Student: Which surface of the target does this nanobody cover?
The target is the ribosomal processing cysteine protease Prp from Bacillales: MVTVTVKRNERNGIEEITISGHAHAGKHGSDIVCAAVSAVSLGTINSADLLLGSNPNVQFAEREGGYIHWKVGDCPDPLISEKQQLLAESLVISLFMIAETNGKYVSIQDPKWQGGV
The starting binder is: QVQLVESGGGLVQAGGSLRLSCAASRYPPFAQHRAWFRRAPGKEREFVAAINLADDKLYYADSVKGRFTISRDHAKNTVSLQMNSLRPEDTAVYYCAISYLARPSTPAENYQSWGQGTRVTVSA

Backbone model:
């Protein structure tokens, strides 16, 4: 199972996204759910790095089951911070769409989520 | 999960050569770089070399430039490290690794998949 945890601050901005279970995409290519989660997660994190020029605050773990921990909104520039938030919210929405039809394989924990679609 | 297996380590005299190989158990989807790191006794893992899997661009630590060559074999899903002009300070356990970052990454914490390592000993 892939577990997604979203931690938000007092203003409901995304502080951290944690993805565990299939985070390092080392599995065979037949797991369509893991491929989807990996594609949107790694694609979004790399897009934030390449497009915004900010240092990614991303931790990868060597532990069994894989692990990505992305700390969002680290940049003191408020324009860059806003774009980081847009990318992070887009990632969360994409993960919700995957989970809606794959709930046996993906669990999303975002207790302060206020909807968006 | 991708499993990485290094081979080709051993004992060699200074000035000698070794060729290390790293096999991956399956194609690692979304992998961006394959790399070699090394760990000398009492030290942290240090970056040695990497190859970008999209464009074959090569990256080397300054300490090995001109002596070591990283290459890959697409058909066998293997990455090799040709080590020439070896010195005693090259003595270490050598690890291969996979990174999922598009930009080259030298800190070891940015690599998710690691081999068990192969020992290289360079005698004076």
């Amino acid at each position: 199972m892939v577990t997604v945890t979203v931690k938000r601050n007092e203003r409901n901005g995304i502080e951290e996204i944690t993805i565990s279970g299939h985070a390092h995409a080392g599995k065979h290519g037949s797991d369509i759910v893991c491929a989807a989660v990996s594609a949107v997660s790694l694609g979004t994190i790399n897009s934030a790095d390449l497009l915004l020029g900010s240092n990614p605050n991303v931790q990868f773990a060597e532990r069994e089951g894989g692990y990505i921990h992305w700390k969002v909104g680290d940049c003191p520039d408020p324009l860059i911070s806003e774009k980081q938030q847009l990318l992070a919210e887009s990632l969360v929405i994409s993960l919700f769409m995957i989970a809606e039809t794959n709930g046996k394989y993906v669990s999303i924990q975002d207790p302060k989520w206020q909807g968006g679609v | 999960q991708v499993q990485l297996v290094e081979s080709g380590g051993g004992l060699v005299q200074a000035g000698g050569s070794l060729r290390l190989s790293c096999a991956a158990s399956r194609y690692p989807p979304f992998a961006q770089h394959r790399a070699w790191f090394r760990r000398a006794p009492g030290k942290e893992r240090e970056f040695v070399a990497a190859i970008n899997l999209a464009d074959d661009k090569l990256y080397y630590a300054d300490s090995v430039k001109g002596r070591f060559t990283i290459s890959r074999d697409h058909a066998k899903n293997t990455v090799s490290l040709q080590m020439n002009s070896l010195r005693p300070e090259d003595t270490a356990v050598y690890y291969c690794a996979i990174s999922y970052l598009a930009r080259p990454s030298t800190p070891a914490e940015n690599y998710q998949s690691w081999g068990q390592g192969t020992r290289v000993t360079v005698s004076a």

Tutor: It covers a helical face from Ser38 to Leu50, plus a strand and loop around Phe60 and Glu62. All structures and binding effects here are computed, not measured. Numbering is sequential along each chain, and each step modifies the template, the best design so far.

Student: Does predicted binding rise after Leu101Met and Arg103Tyr?

Tutor: No, it falls sharply. In the template's CDR3 loop, Leu101 rests against target Phe60 and Arg103 forms a salt bridge with target Asp49. The variant has no reliable pose, and neither substitution can be blamed alone.

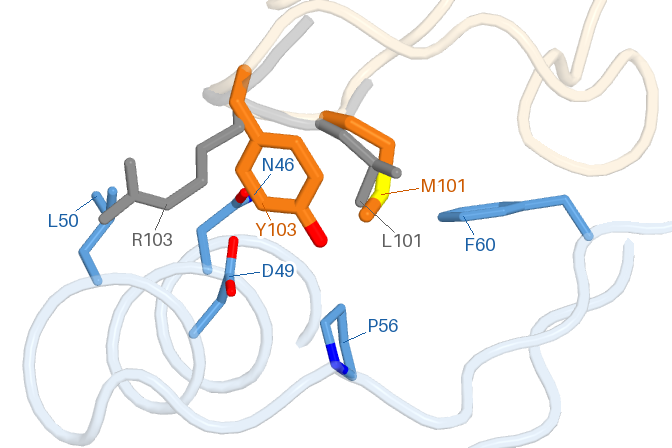
Leu101Met and Arg103Tyr overlaid on the template's pose, with old side chains gray, new ones orange and target residues, including Asp49 and Phe60, blue. Dashes in these pictures mark polar contacts in a single prediction; the discussion ignores those that don't recur across predictions.

Student: Would Gln112Thr be worth keeping?

Tutor: Yes, predicted binding improves, making this the template. The shorter CDR3 side chain stays against target Phe60 and adds a hydrogen bond to the Ala61 backbone. The pose shifts, bringing binder Leu101 and Asn110 into contact with target Val58.

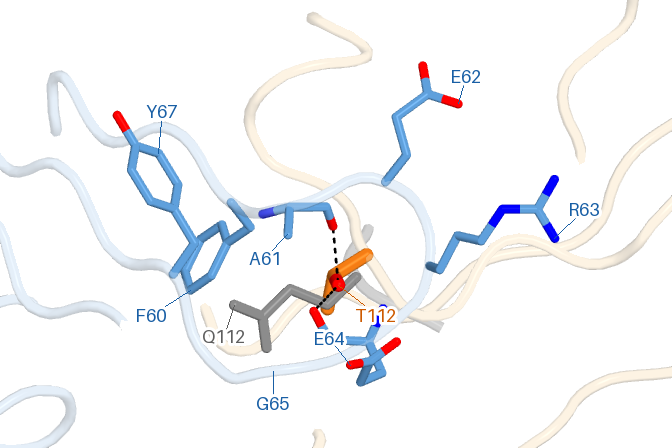
Gln112Thr beside target Phe60, Ala61 and Glu62.

Student: How does Asn110Val rate?

Tutor: Most likely neutral, so the template stays. Valine's side chain cannot replace asparagine's hydrogen bond to the target's Val58 backbone, suggesting that bond is dispensable.

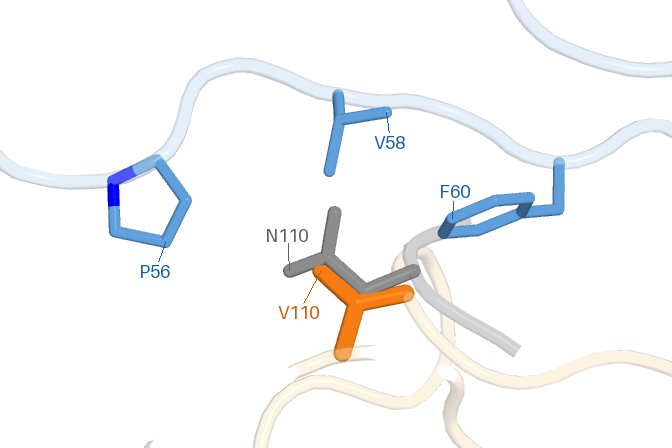
Asn110Val near target Val58 and Phe60.

Student: Does Arg103Ser impair modelled binding?

Tutor: Yes, severely. Arginine pairs with target Asp49, lies against Leu50 and hydrogen-bonds to the Ser54 backbone. Serine hydrogen-bonds to Asp49 but lacks the charge and reach that seem to help this template.

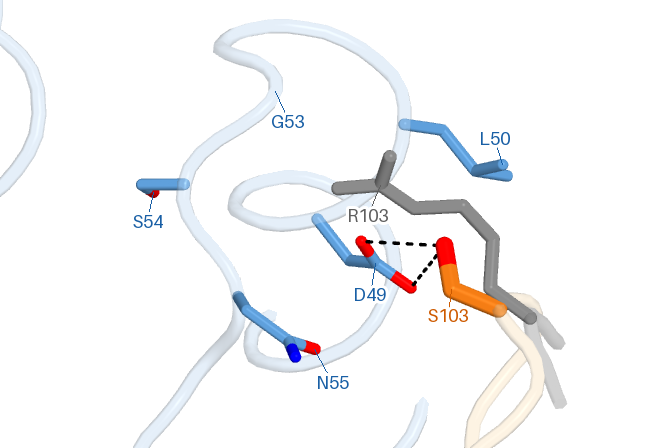
Arg103Ser beside target Asp49, Leu50 and Ser54.

Student: Would Arg103Asn with Thr112Ile outcompete the template?

Tutor: No, it is predicted to lose heavily, and cannot be placed reliably. The substitutions remove the side chains that bond to target Asp49 and Ala61, but their effects cannot be separated here.

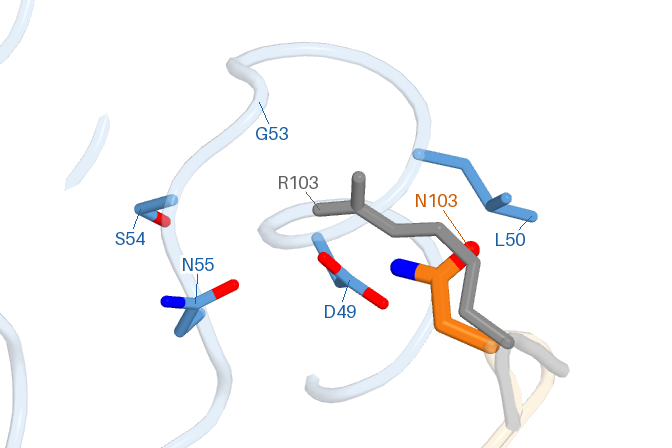
Arg103Asn overlaid on the template's pose, near target Asp49 and Leu50.

Student: Does computed binding rise with Arg103Gly and Glu109Tyr?

Tutor: No, it drops steeply, leaving no dependable pose. Glycine cannot form the salt bridge to target Asp49. Glu109, in CDR3, touches target Gln59 and pairs backbones with Phe60; whether tyrosine disturbs that is unclear.

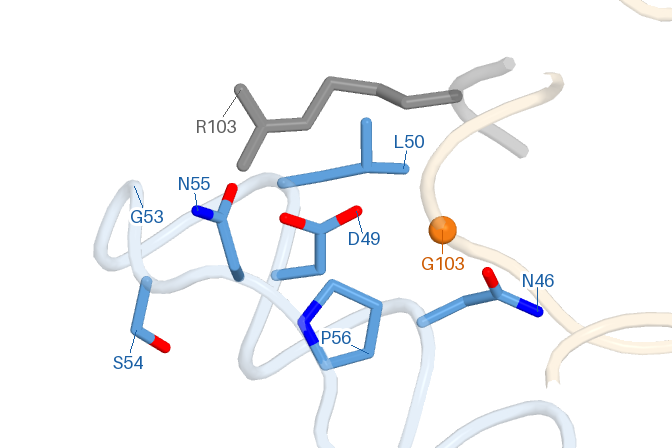
Arg103Gly overlaid on the template's pose, near target Asp49 and Ser54.

Student: Are Ala102Leu and Ser113Tyr worth adopting?

Tutor: Not especially; predicted binding barely changes. In CDR3, leucine adds packing against target Asn46, while position 113 loses its backbone bond to target Glu62. The pose shifts and sheds strand contacts, so gains and losses may cancel.

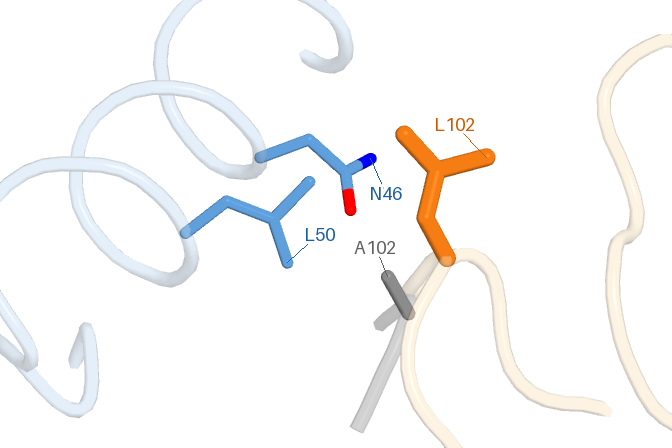
Ala102Leu beside target Asn46 and Leu50.

Student: How would you rate Phe30Val?

Tutor: Very harmful, most likely. This CDR1 ring covers target Ser38, Ala39 and Leu42, whereas valine only grazes Leu42, apparently too small for the patch.

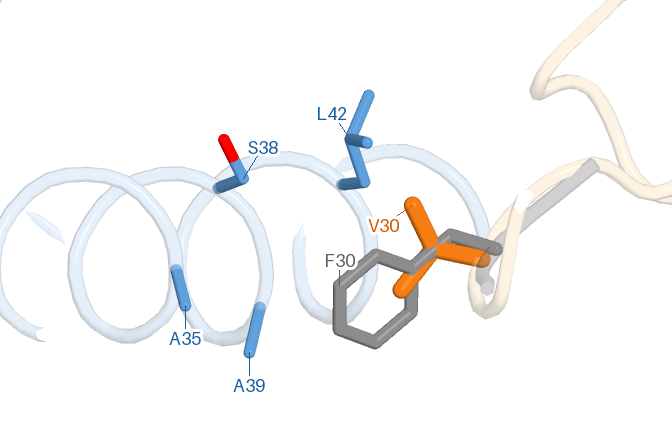
Phe30Val facing target Ser38, Ala39 and Leu42.

Student: Does Arg103Tyr alone impair predicted binding?

Tutor: Yes, greatly, and no trustworthy pose emerges. A rigid, neutral ring presumably replaces arginine poorly beside target Asp49.

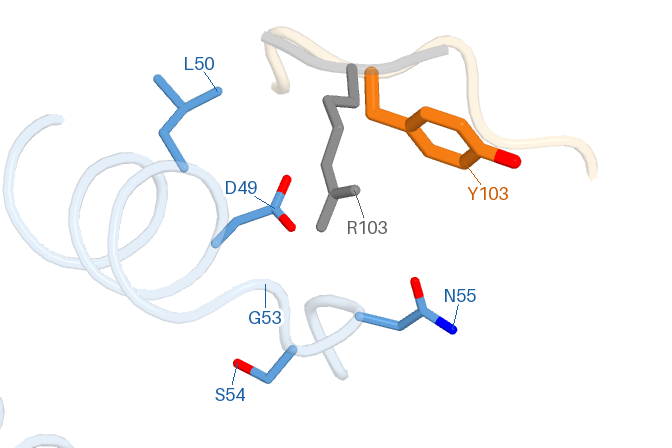
Arg103Tyr overlaid on the template's pose, near target Asp49 and Leu50.

Student: Would Pro28Asp outcompete the template?

Tutor: Yes, it is expected to, and it becomes the template. Neither residue at this CDR1 position holds a steady target contact. Nearby binder Phe30 gains contact with target Ala35, perhaps because the loop relaxes without proline.

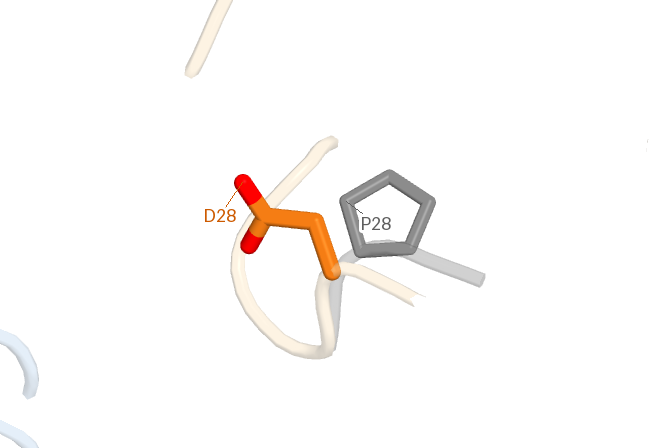
Pro28Asp, with no target residue close enough to draw.

Student: Does modelled binding rise after Phe30Trp and Thr112Lys?

Tutor: No, it falls a long way. Tryptophan loses target Ala35, lysine loses the hydrogen bond to Ala61, and binder Ser113 and Trp114 lose backbone bonds to target Glu62. Either larger side chain could be responsible.

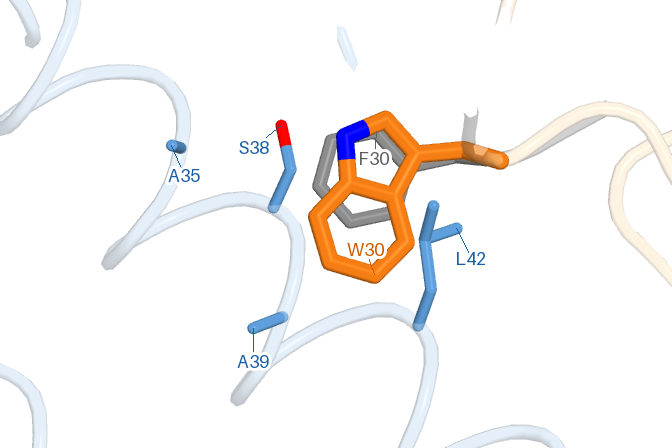
Phe30Trp facing target Ala35, Ser38, Ala39 and Leu42.

Student: Would Ala102Leu with Thr112Ala be worth keeping?

Tutor: Yes, predicted binding improves, and both enter the template. Leucine keeps alanine's contacts with target Asn46 and Leu50 and adds packing against Asn46. Ala112 still touches target Phe60 but gives up the Ala61 hydrogen bond. The credit belongs to the pair.

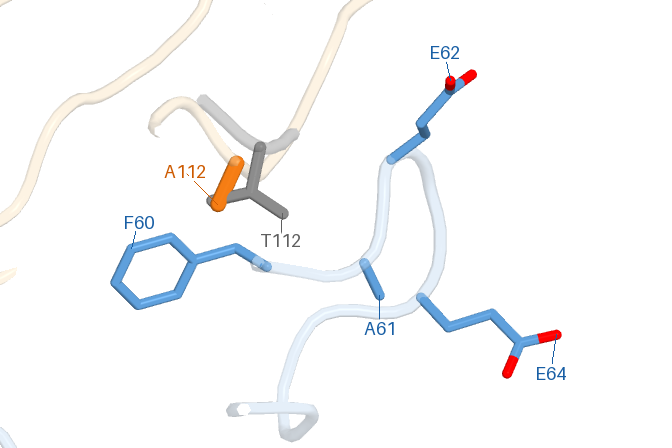
Thr112Ala beside target Phe60 and Ala61.

Student: How does Asn110Trp rate?

Tutor: Probably neutral, so it is left out. Asparagine now only brushes the target, while tryptophan lies across its Asn55, Pro56 and Val58. Binder Arg103 trades target Leu50 for a hydrogen bond to Asn55. The extra surface brings no predicted gain.

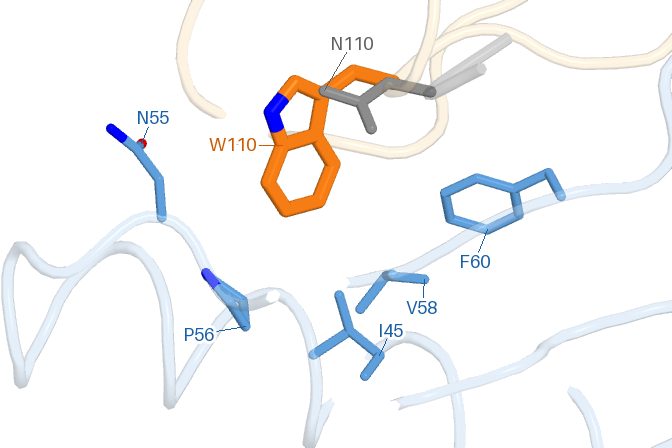
Asn110Trp near target Asn55, Pro56 and Val58.

Student: Does Leu101Asn impair computed binding?

Tutor: Yes, it does. Leucine lightly touches target Ile45, Asn46 and Val58, and asparagine loses Val58. Such faint contacts explain little, though a polar amide may suit these largely nonpolar neighbours poorly.

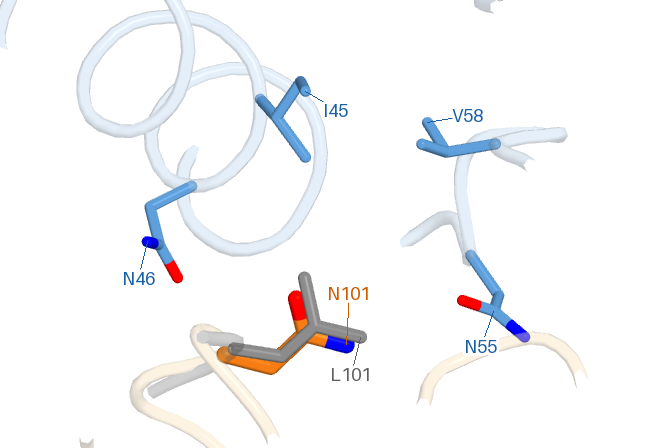
Leu101Asn near target Ile45, Asn46 and Val58.

Student: Would Leu102Ile outcompete the template?

Tutor: Plausibly not; they look evenly matched in the predictions, and leucine stays. Both isomers sit against target Asn46 and Leu50 and hydrogen-bond to Asn46 through their backbone.

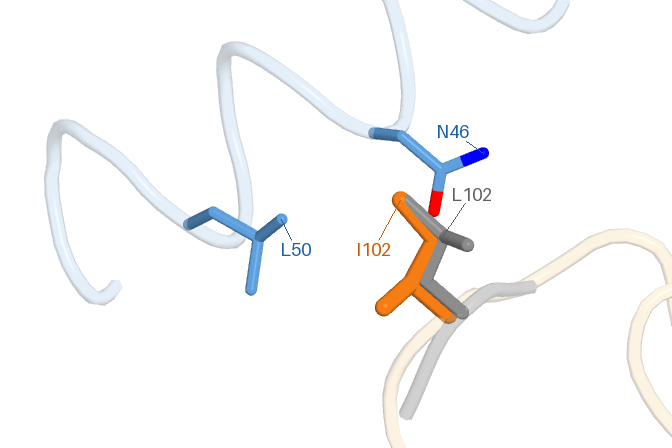
Leu102Ile beside target Asn46 and Leu50.

Student: Does predicted binding rise with Tyr111Arg?

Tutor: No, it falls sharply. Both residues merely skim target Phe60, so the contacts do not explain it. Tyrosine may support the shape of CDR3.

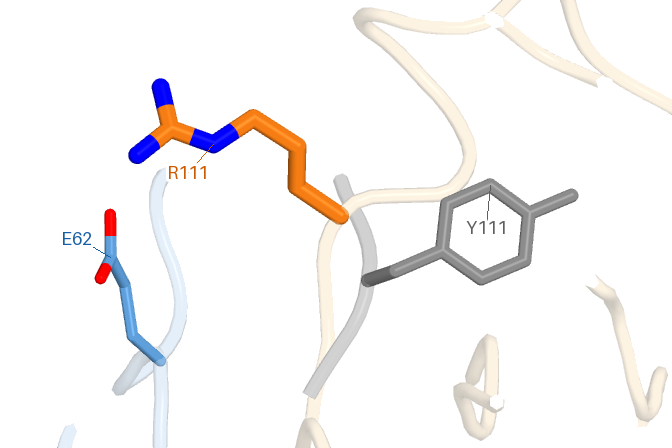
Tyr111Arg near target Glu62.

Student: Are Ala54Val and Glu109Ser worth adopting?

Tutor: Not especially; modelled binding hardly moves. Position 54, in CDR2, has no lasting target contact either way. Serine touches target Gln59 and preserves the backbone pairing with Phe60, which needs no glutamate side chain.

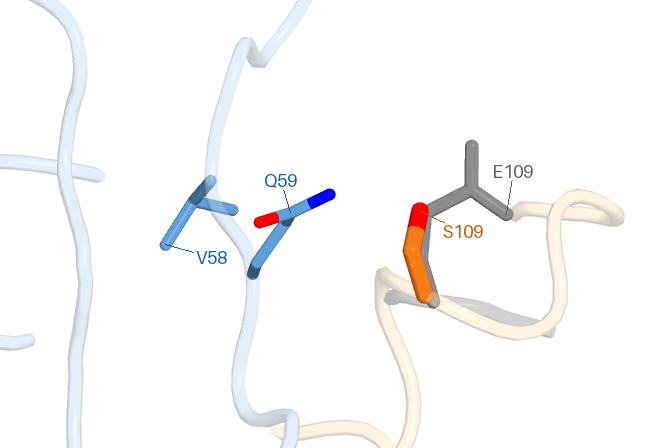
Glu109Ser near target Val58 and Gln59.

Student: How would you rate Arg103Asn alone?

Tutor: Most likely neutral, so arginine stays. Asparagine loses the salt bridge and scarcely reaches target Asp49 and Leu50, leaving its tolerance unexplained. The bridge therefore seems inessential in this template, perhaps because the intervening substitutions compensate.

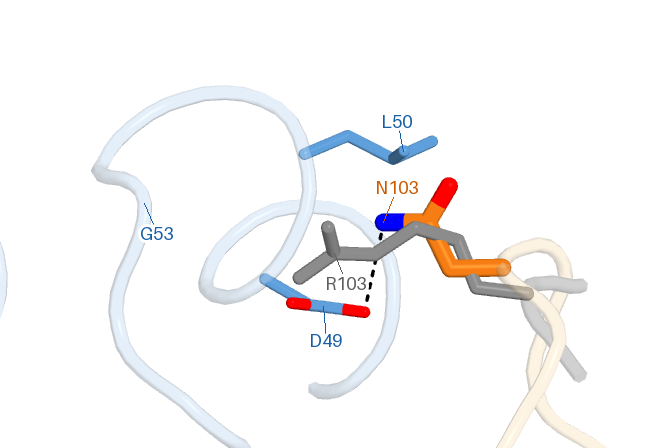
Arg103Asn near target Asp49 and Leu50.

Student: Which design is best overall?

Tutor: The one carrying Pro28Asp, Ala102Leu and Gln112Ala, predicted to bind far better than the start: QVQLVESGGGLVQAGGSLRLSCAASRYDPFAQHRAWFRRAPGKEREFVAAINLADDKLYYADSVKGRFTISRDHAKNTVSLQMNSLRPEDTAVYYCAISYLLRPSTPAENYASWGQGTRVTVSA

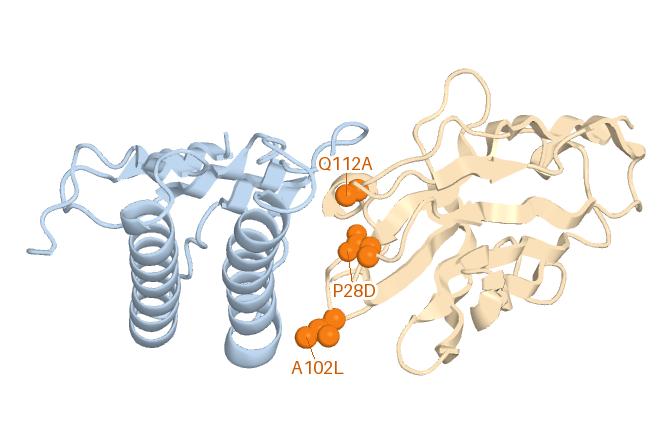
The final complex, with the target pale blue, the binder pale orange and side chains that differ from the start as orange spheres.

Student: What does this target want from a binder?

Tutor: Along the target's helix, the predictions favor phenylalanine at binder position 30, covering Ala35, Ser38, Ala39 and Leu42, and leucine or isoleucine at 102, against Asn46 and Leu50. Arginine is the safest choice at 103, opposite target Asp49. Serine and tyrosine fare badly there in an earlier template, although asparagine is tolerated in the last.

Along the strand and loop, they favor a small residue at binder position 112, which joins binder Tyr100 against target Phe60. Binder Glu109 and Trp114 pair backbones with target Phe60 and Glu62, and binder Arg45 forms a salt bridge to that glutamate.

Elsewhere in the binder, they favor aspartate over proline at 28 and tolerate varied side chains at 110. They argue against valine at 30, asparagine at 101, arginine at 111, and tryptophan at 30 combined with lysine at 112.